# Shaping a nanobody against a MerR-type helix-turn-helix protein

Target, an HTH merR-type domain-containing protein from Bacillales: MTINEVARQTGVSARSLRYYEKKKLLIPKRTENGYRQYSQDDIERIQLIKFYLGLGMGTNDIANLIHLPESESPDHFQCAYEAVKLYESKLTDVQQQIEVLKGQEKQLLETLSCWKEIQDRLNQGIPLERKEA

Starting nanobody: EVQLQASGGGLVQAGGSLRLSCAASGSSFRIEEMAWYRQSPGKERELVAKSDDGGISYADSVKGRFTISNDAAKNTVDLQMNSLKPEDTAVYYCNAEYLKTSGGDYDYSDVWGQGTQVTVSS

Computed backbone of the complex, before any changes:
């Protein structure tokens, strides 16, 4: 498959596919004329790269996680160890973001309660007192 | 889209220092790389310094004199230029490689700043 056919099939621009190659995330074969030729394994790898990008991983982290197609490493244990470390780090980041969002939700609920009290007093004609938000 | 604004250029005497700054603005993006390039009259644009998640690299001609730094919270990259030489006189351009994060396609693009003149007099 050509780069343009792959771009249509995956939704990844040709520019991004060339950037994946620059970052060694993807190494397509070349024709005699120097054109890129993508296999079905390359398509599956592109979808995996998109998945990791959606998790917020940088290209160097993704490269360390994904084995290149032409290499079968005897260090499969080391790759699993590095994968666990990367996923644990990203899980921690996501958990911290969840805690921040929970705090924002609490603050909004408290602020909303204060404004509802003011609204109720204005509807009843009761004089306002300054309160801490 | 993403836009870059560079600042901090000017005239300085040899041996002096300048600090360039470049700020990225826009919506729904994540910076992957930021770099400084320079172009002297009659010469091709050359890489000066680059910062990405794989580390920092410098052109040989500026190692030990220039320092690139970034502030991810502000999407800025600075170039501290010390021990300036007349040969450093050029227009300095910042460049950013960024990921578009909206729409779920996660597509890469790049952008150039307008350039800022640095002139080092002897």
């Amino acid at each position: 498959m050509t780069i343009n056919e792959v771009a249509r099939q995956t939704g990844v621009s040709a520019r991004s596919l060339r950037y994946y190659e620059k970052k060694k995330l993807l190494i397509p074969k070349r024709t005699e004329n120097g054109y890129r030729q993508y296999s079905q394994d390359d398509i599956e790898r592109i979808q995996l790269i998109k998945f990791y990008l959606g998790l917020g991983m940088g290209t160097n982290d993704i490269a360390n996680l994904i084995h290149l197609p032409e290499s079968e490493s005897p260090d499969h244990f080391q790759c699993a160890y590095e994968a666990v470390k990367l996923y644990e780090s990203k899980l921690t980041d996501v958990q911290q973001q969840i805690e921040v969002l929970k705090g924002q939700e609490k603050q909004l609920l408290e602020t909303l309660s204060c404004w509802k009290e003011i609204q109720d007093r204005l509807n009843q004609g009761i004089p306002l007192e300054r309160k801490e938000a | 889209e993403v836009q870059l604004q560079a600042s901090g250029g000017g005239l300085v005497q040899a041996g002096g220092s300048l600090r360039l700054s470049c700020a990225a603005s826009g919506s729904s993006f994540r910076i992957e790389e930021m770099a400084w390039y320079r172009q002297s009259p009659g010469k091709e644009r050359e890489l000066v310094a680059k910062s990405d998640d794989g580390g920092i690299s410098y052109a040989d001609s500026v190692k030990g004199r220039f320092t690139i730094s970034n502030d991810a919270a502000k999407n800025t990259v600075d170039l501290q230029m010390n021990s300036l030489k007349p040969e450093d006189t050029a227009v300095y351009y910042c460049n950013a490689e960024y990921l578009k994060t909206s729409g779920g396609d996660y597509d890469y693009s790049d952008v150039w700043g307008q350039g800022t003149q640095v002139t080092v007099s002897s």

The target site includes helical residues R15, S16, Y19, Y20, K22, K23, K50, L53, G54, T59 and N60, with loops at G11–S13 and G56–G58. It offers positive charges, hydrogen-bonding groups and a hydrophobic patch around Y19, Y20 and L53. Numbering is sequential along each chain and follows no antibody scheme.

All structures and binding outcomes here are computed rather than measured. Each mutant is compared with the parent sequence, the best design up to that point.

## CDR3 and the helix carrying target Y19

How do the binder changes Y108E and D110W affect performance?

Result: The mutant is predicted to underperform the parent sequence. Binder Y108 normally lies against target S16, Y19, Y20 and L53, while binder D110 forms a salt bridge with target R15. The changes remove both that aromatic ring and that charge pair. The mutant cannot be placed reliably on the target, so its contacts are unknown.

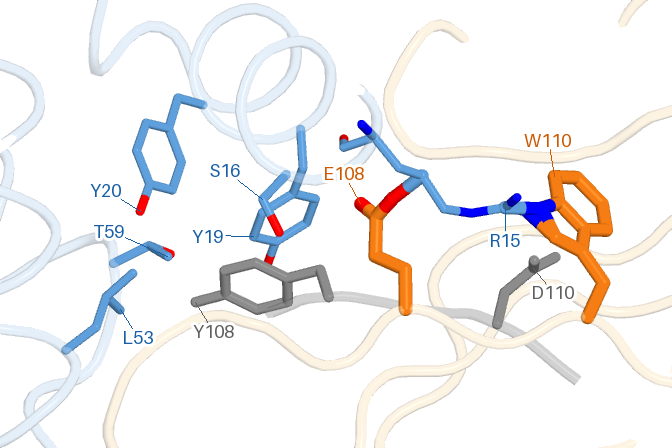
Y108E and D110W near target R15, S16, Y19 and L53, with old side chains gray, new ones orange and target residues blue. Dashes in these pictures mark polar contacts in a single prediction; the description keeps to bonds found in a majority of the models.

Do Y98L and L99F leave the target bound more firmly?

Result: Yes, more firmly in the prediction, and both are carried forward. Binder L99 only grazes target L53, whereas F99 rests against Y19, Y20, L53 and T59. Nearby, binder E32 gains target Y19 and T59, binder Y108 gives up Y20 and L53, and binder E97 leaves Y19. The larger ring plausibly fills the hydrophobic patch better. Position 98 has no stable contact either way, but may contribute indirectly.

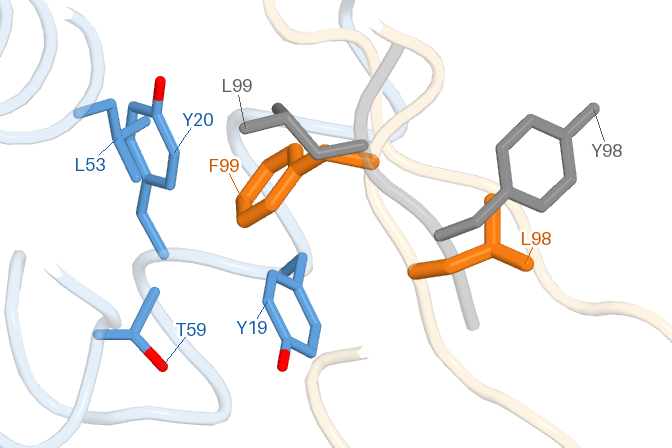
L99F and Y98L with target Y19, Y20, L53 and T59.

## The target's G56 loop and the surrounding rim

Is binding better after R30I and D105N, or not?

Result: It is predicted to be worse. In CDR1, R30 leans on target G56 and hydrogen-bonds to the M57 backbone. Isoleucine's side chain cannot donate that bond and finds no lasting contact here. Binder N105 merely brushes target K50, and binder F99 loses target Y20.

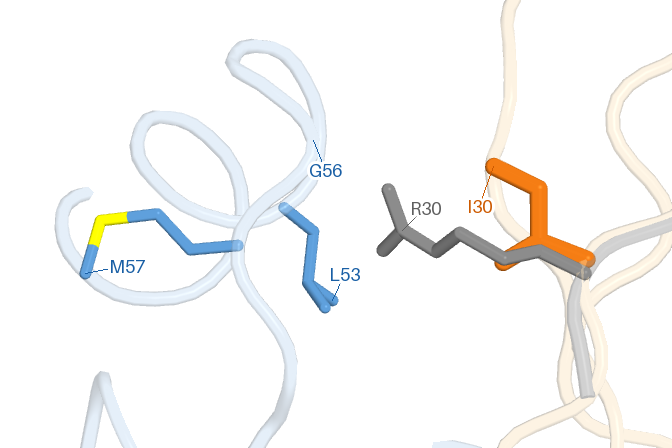
R30I beside target L53, G56 and M57.

Would R30I with Y108L count as affinity-maturing?

Result: No, predicted affinity erodes sharply. In the parent sequence, binder R30 holds the target's G56 loop and binder Y108 lies along target R15, S16 and Y19. No dependable complex emerges for the mutant. Leucine may cover this helix less well than a broad ring, adding to any cost of losing R30.

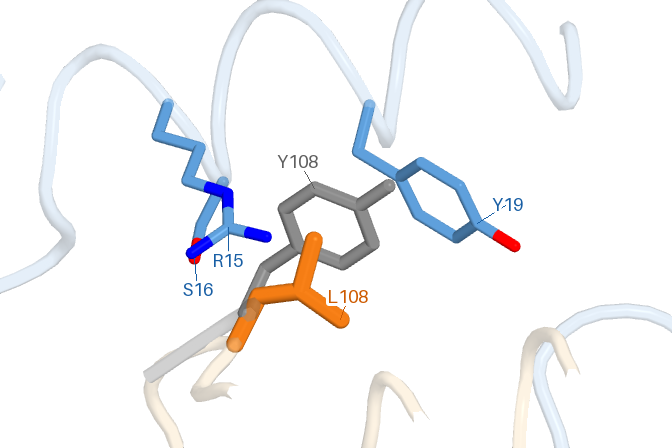
Y108L beside target R15, S16 and Y19.

How does a mutant with R30S, Y106R and D107E compare?

Result: It is expected to underperform the parent sequence. Binder S30 loses the hold on target G56 and M57. Binder R106 keeps the tyrosine's contact with target L53 but not G54, and binder E107 only skims target S13 and S16, where D107 makes hydrogen bonds. A new salt bridge from binder D105 to target K50 apparently cannot compensate.

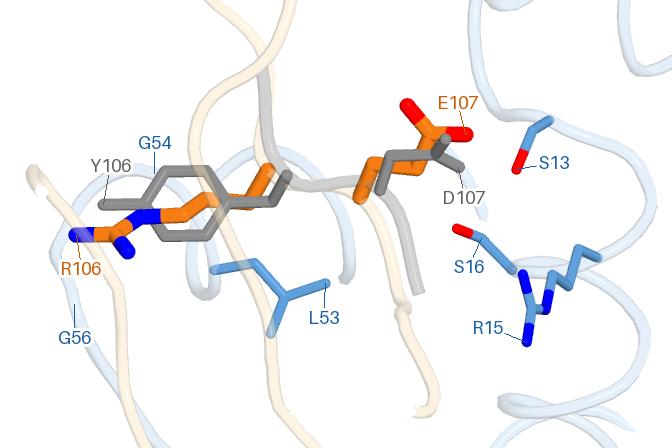
Y106R and D107E with target S13, S16, L53 and G54.

Is the target held more firmly with R30I, D53G and D107E?

Result: Yes, modelled binding is firmer, and all three join the parent sequence. Binder I30 trades arginine's hydrogen bond for packing against target L53, G56 and M57. In CDR2, D53G removes a negative charge close to target D61, leaving a faint contact with N60. Binder E107 keeps the bonds to target S13 and S16 and adds one to the S13 backbone, while binder D105 pairs with target K50.

Relief of charge repulsion is a plausible contributor, though it is not isolated. R30I and D107E both make poorer contacts in earlier mutants, so their fit seems to depend on the accompanying changes.

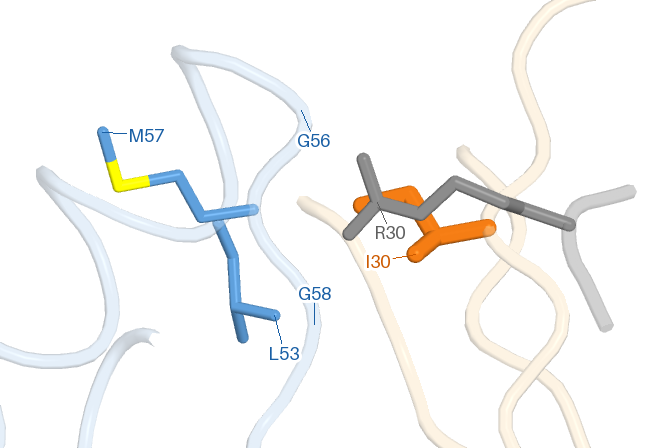
R30I beside target L53, G56, M57 and G58.

## CDR3 across target S13, S16 and K50

Does binding improve after D105E and Y108F?

Result: No, it is computed to be worse. Binder E105 keeps the salt bridge to target K50 but loses aspartate's packing there. Binder F108 retains tyrosine's contacts with target R15, S16 and Y19, including the bond from its own backbone to S16. The longer acid or the missing hydroxyl could matter, but the contacts do not settle which.

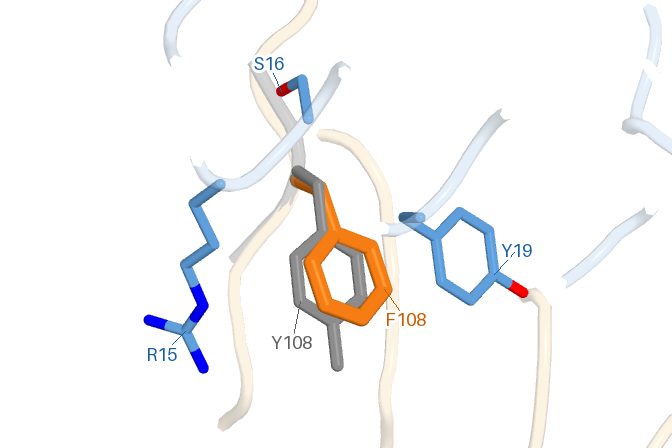
Y108F beside target R15, S16 and Y19.

Do Y108F and D110G mature affinity?

Result: No, expected affinity falls steeply, and the binding arrangement becomes uncertain. The old contacts explain little: binder D110 hardly reaches target R15, and F108 preserves tyrosine's contacts in the previous mutant. Glycine might make CDR3 too flexible.

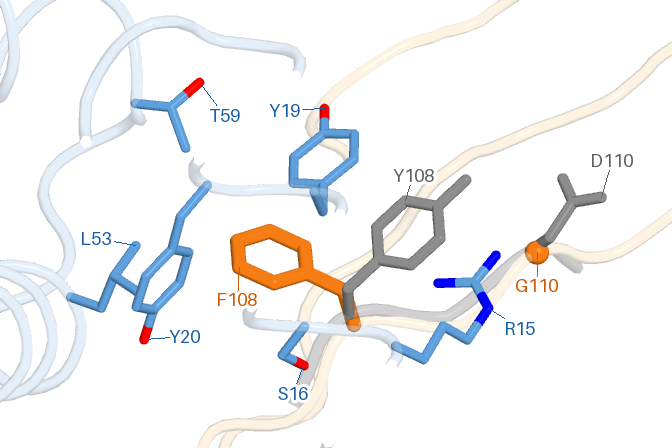
Y108F and D110G near target R15, S16 and Y19.

What do G53L, D105I and Y108E do to this binder?

Result: It is predicted to fall far below the parent sequence, with no reliable placement. Binder I105 cannot form aspartate's salt bridge to target K50, and leucine adds bulk where binder G53 approaches target N60. Binder E108 removes the ring lying along the target helix, and a negative charge near target R15 is apparently not enough to rescue this combination.

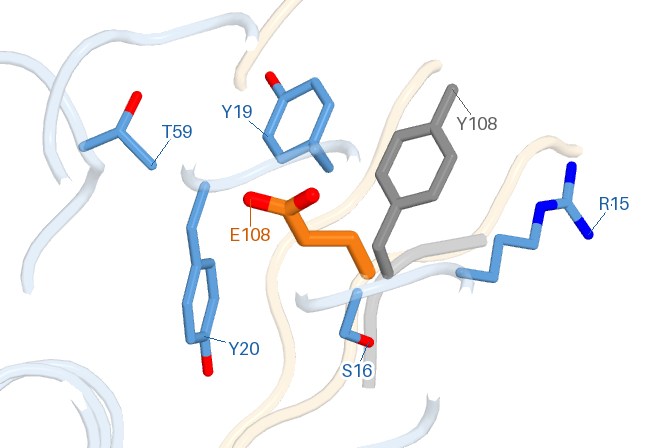
Y108E near target R15, S16 and Y19, with the mutant overlaid on the parent's pose.

Do E97R and Y106L give a firmer hold on the target?

Result: No, the predicted hold is much weaker, and no trustworthy complex emerges. Binder E97 forms a salt bridge with target K22, so arginine probably turns attraction into repulsion. Leucine also replaces the binder ring that covers target L53 and G54. The two effects cannot be separated.

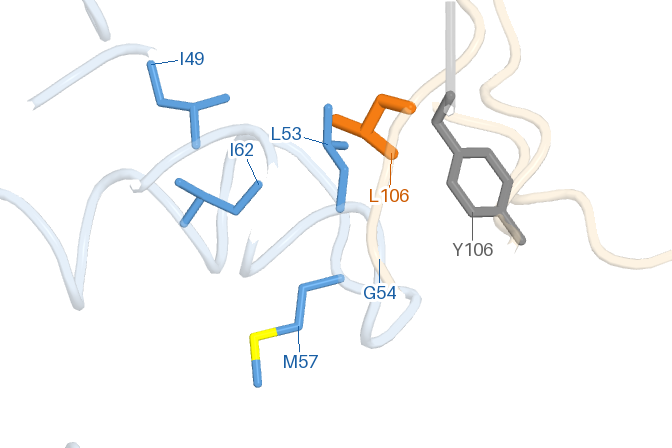
Y106L near target L53, G54 and M57, with the mutant overlaid on the parent's pose.

Is binding better with E107T and Y108R?

Result: No, it is modelled as far worse, with the new contacts unresolved. Threonine may be too short to reproduce binder E107's bonds to target S13 and S16. Arginine at binder position 108 replaces aromatic packing with a positive charge near target R15.

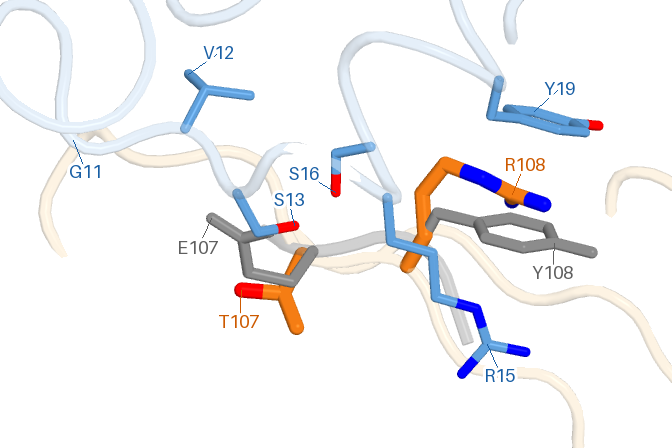
Y108R and E107T near target S13, R15, S16 and Y19, with the mutant overlaid on the parent's pose.

Would G53S and E107S be considered affinity-maturing?

Result: No, computed affinity drops greatly, and the mutant has no convincing placement. Binder G53 has only a marginal contact with target N60 to lose, whereas binder E107 bonds to target S13 and S16. Losing glutamate's reach and charge seems the likelier cause, although serine at binder position 53 may contribute.

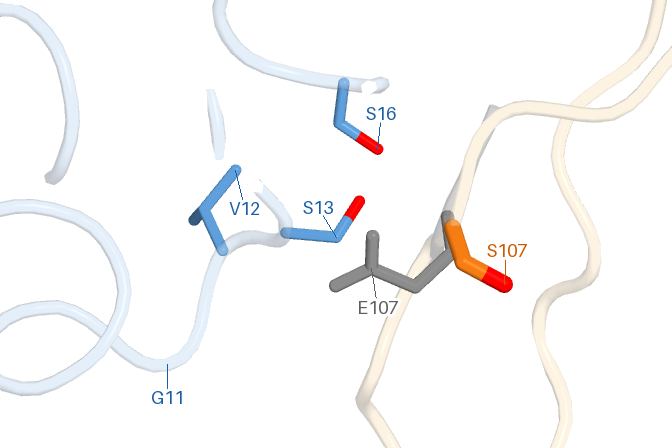
E107S beside target G11, V12, S13 and S16.

How do G53T and D105Q affect performance?

Result: The mutant is predicted to roughly match the parent sequence, and neither change is kept. Binder T53 meets target N60 more fully than glycine does. Binder Q105 exchanges the salt bridge and packing at target K50 for hydrogen bonds to K50 and the G11 backbone. A neutral polar group therefore seems workable here, at least alongside T53.

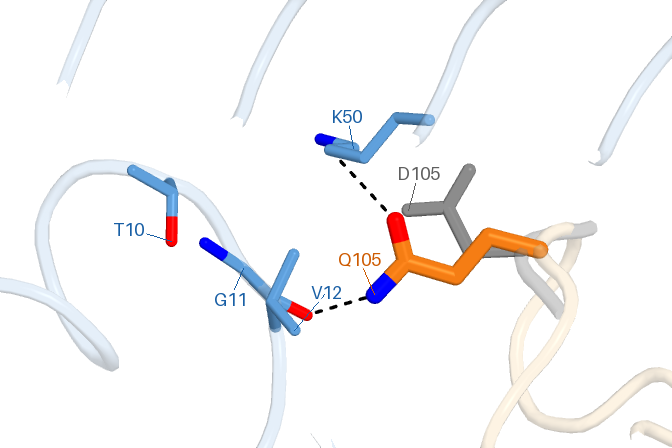
D105Q beside target T10, G11, V12 and K50.

## Around target L53, T59 and N60

Do I30T and Y106R leave the target more firmly bound?

Result: No, less firmly according to the prediction. Binder I30 sits against target L53, G56 and M57, but the smaller, more polar threonine just grazes G56. Binder R106 again keeps target L53 and loses G54, and binder E107 loses its bond to the target S13 backbone. Reduced packing plausibly accounts for part of the decline.

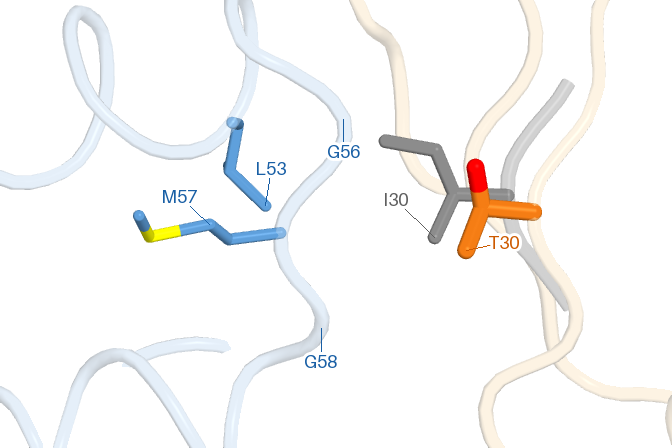
I30T beside target L53, G56 and M57.

Is binding better after E32Q and D105W, or not?

Result: It is predicted to be far worse, with no dependable bound structure. Binder E32 hydrogen-bonds to target Y19 and T59, including the T59 backbone, and neutral glutamine may accept these bonds less well. Tryptophan replaces binder D105's charge pairing with target K50 by a bulky ring. Either change could be responsible.

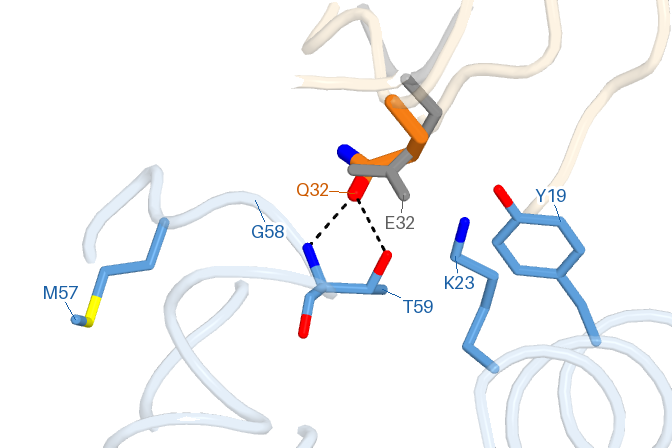
E32Q near target Y19, K23 and T59.

Does combining G53S with F99A mature affinity?

Result: No, modelled affinity erodes severely, and the mutant cannot be positioned with confidence. Alanine removes the binder ring spanning target Y19, Y20, L53 and T59, probably leaving a gap. G53S, near target N60, also occurs in an earlier large loss, so it cannot be assumed harmless.

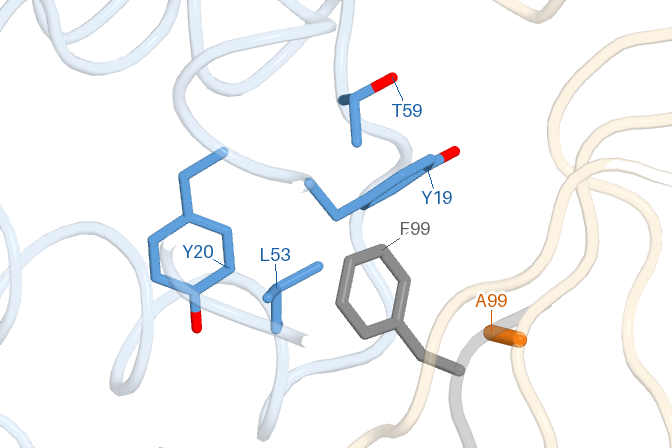
F99A beside target Y19, Y20, L53 and T59.

How does the binder fare with G53A and K100E?

Result: It is expected to outperform the parent sequence, and both changes are kept. Binder A53 settles against target N60, which glycine scarcely reaches, and may also stiffen CDR2. Binder position 100 has no persistent contact before or after. Its charge reversal might suit the site's positive residues at a distance, but neither change is tested alone.

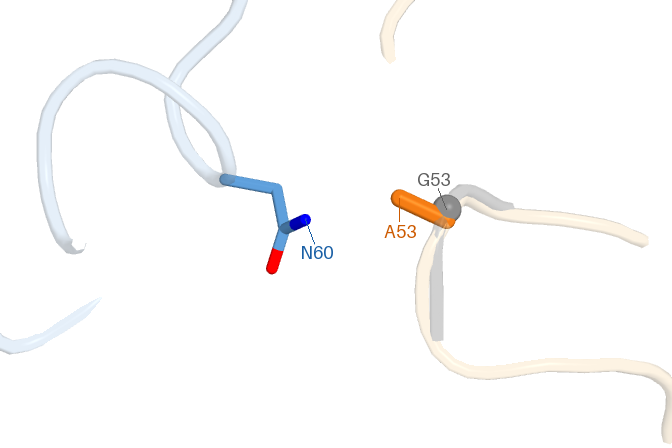
G53A beside target N60.

Do E32N and Y108Q tighten the hold on the target?

Result: No, the predicted hold is looser. Binder N32 keeps the hydrogen bonds to target Y19 and T59 but loses packing against Y19. Binder Q108 still touches target S16 and Y19 and hydrogen-bonds to R15 in place of packing against it. Binder E33 also gains a salt bridge to target K23, and binder E97 engages target Y19. These additions apparently do not make up for the lost ring and acid.

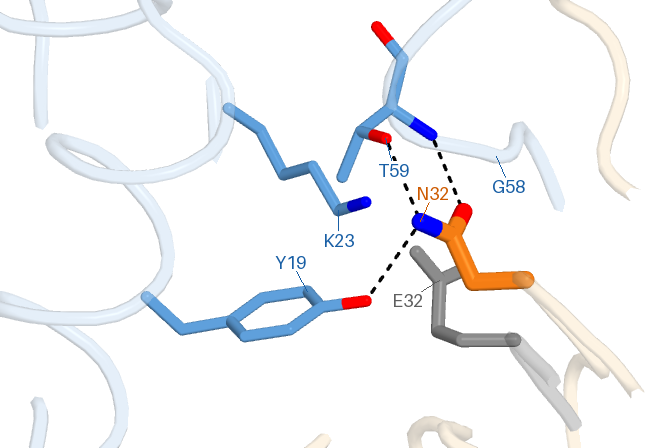
E32N near target Y19, K23, G58 and T59.

## The whole interface

The best design carries R30I, D53A, Y98L, L99F, K100E and D107E. It is predicted to bind far better than the starting nanobody, with moderate confidence in the modelled interface.

Final sequence: EVQLQASGGGLVQAGGSLRLSCAASGSSFIIEEMAWYRQSPGKERELVAKSDAGGISYADSVKGRFTISNDAAKNTVDLQMNSLKPEDTAVYYCNAELFETSGGDYEYSDVWGQGTQVTVSS

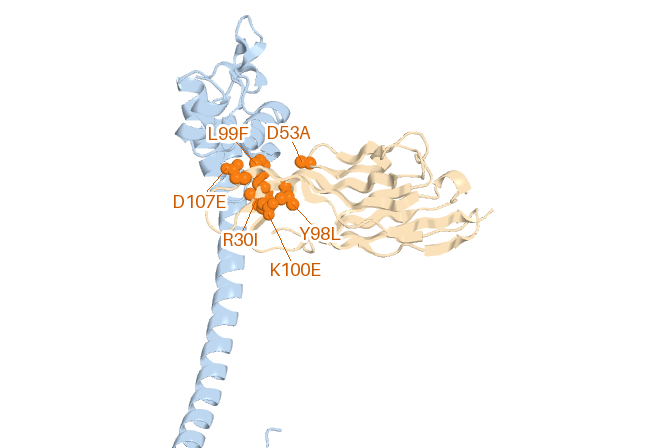
The final complex, with the target pale blue, the binder pale orange and side chains that differ from the start as orange spheres.

The predictions favor an aromatic center in CDR3: F99 on target Y19, Y20, L53 and T59, Y106 on target L53 and G54, and Y108 along target R15, S16 and Y19. Beside it, they favor hydrophobic binder I30 at target L53 and G56, and a small, uncharged residue such as binder A53 at target N60.

Around this center they favor binder acids with specific partners: E32 for target Y19 and T59, E97 for target K22, E107 for target S13 and S16, and D105 for target K50, where glutamine may also serve.

Because every mutant combines changes, these preferences remain inferences. The predictions argue against removing the binder's aromatic rings, shortening position 107 to serine or threonine, placing bulky hydrophobic residues at 105, or bringing like charges close to target R15, K22 or D61.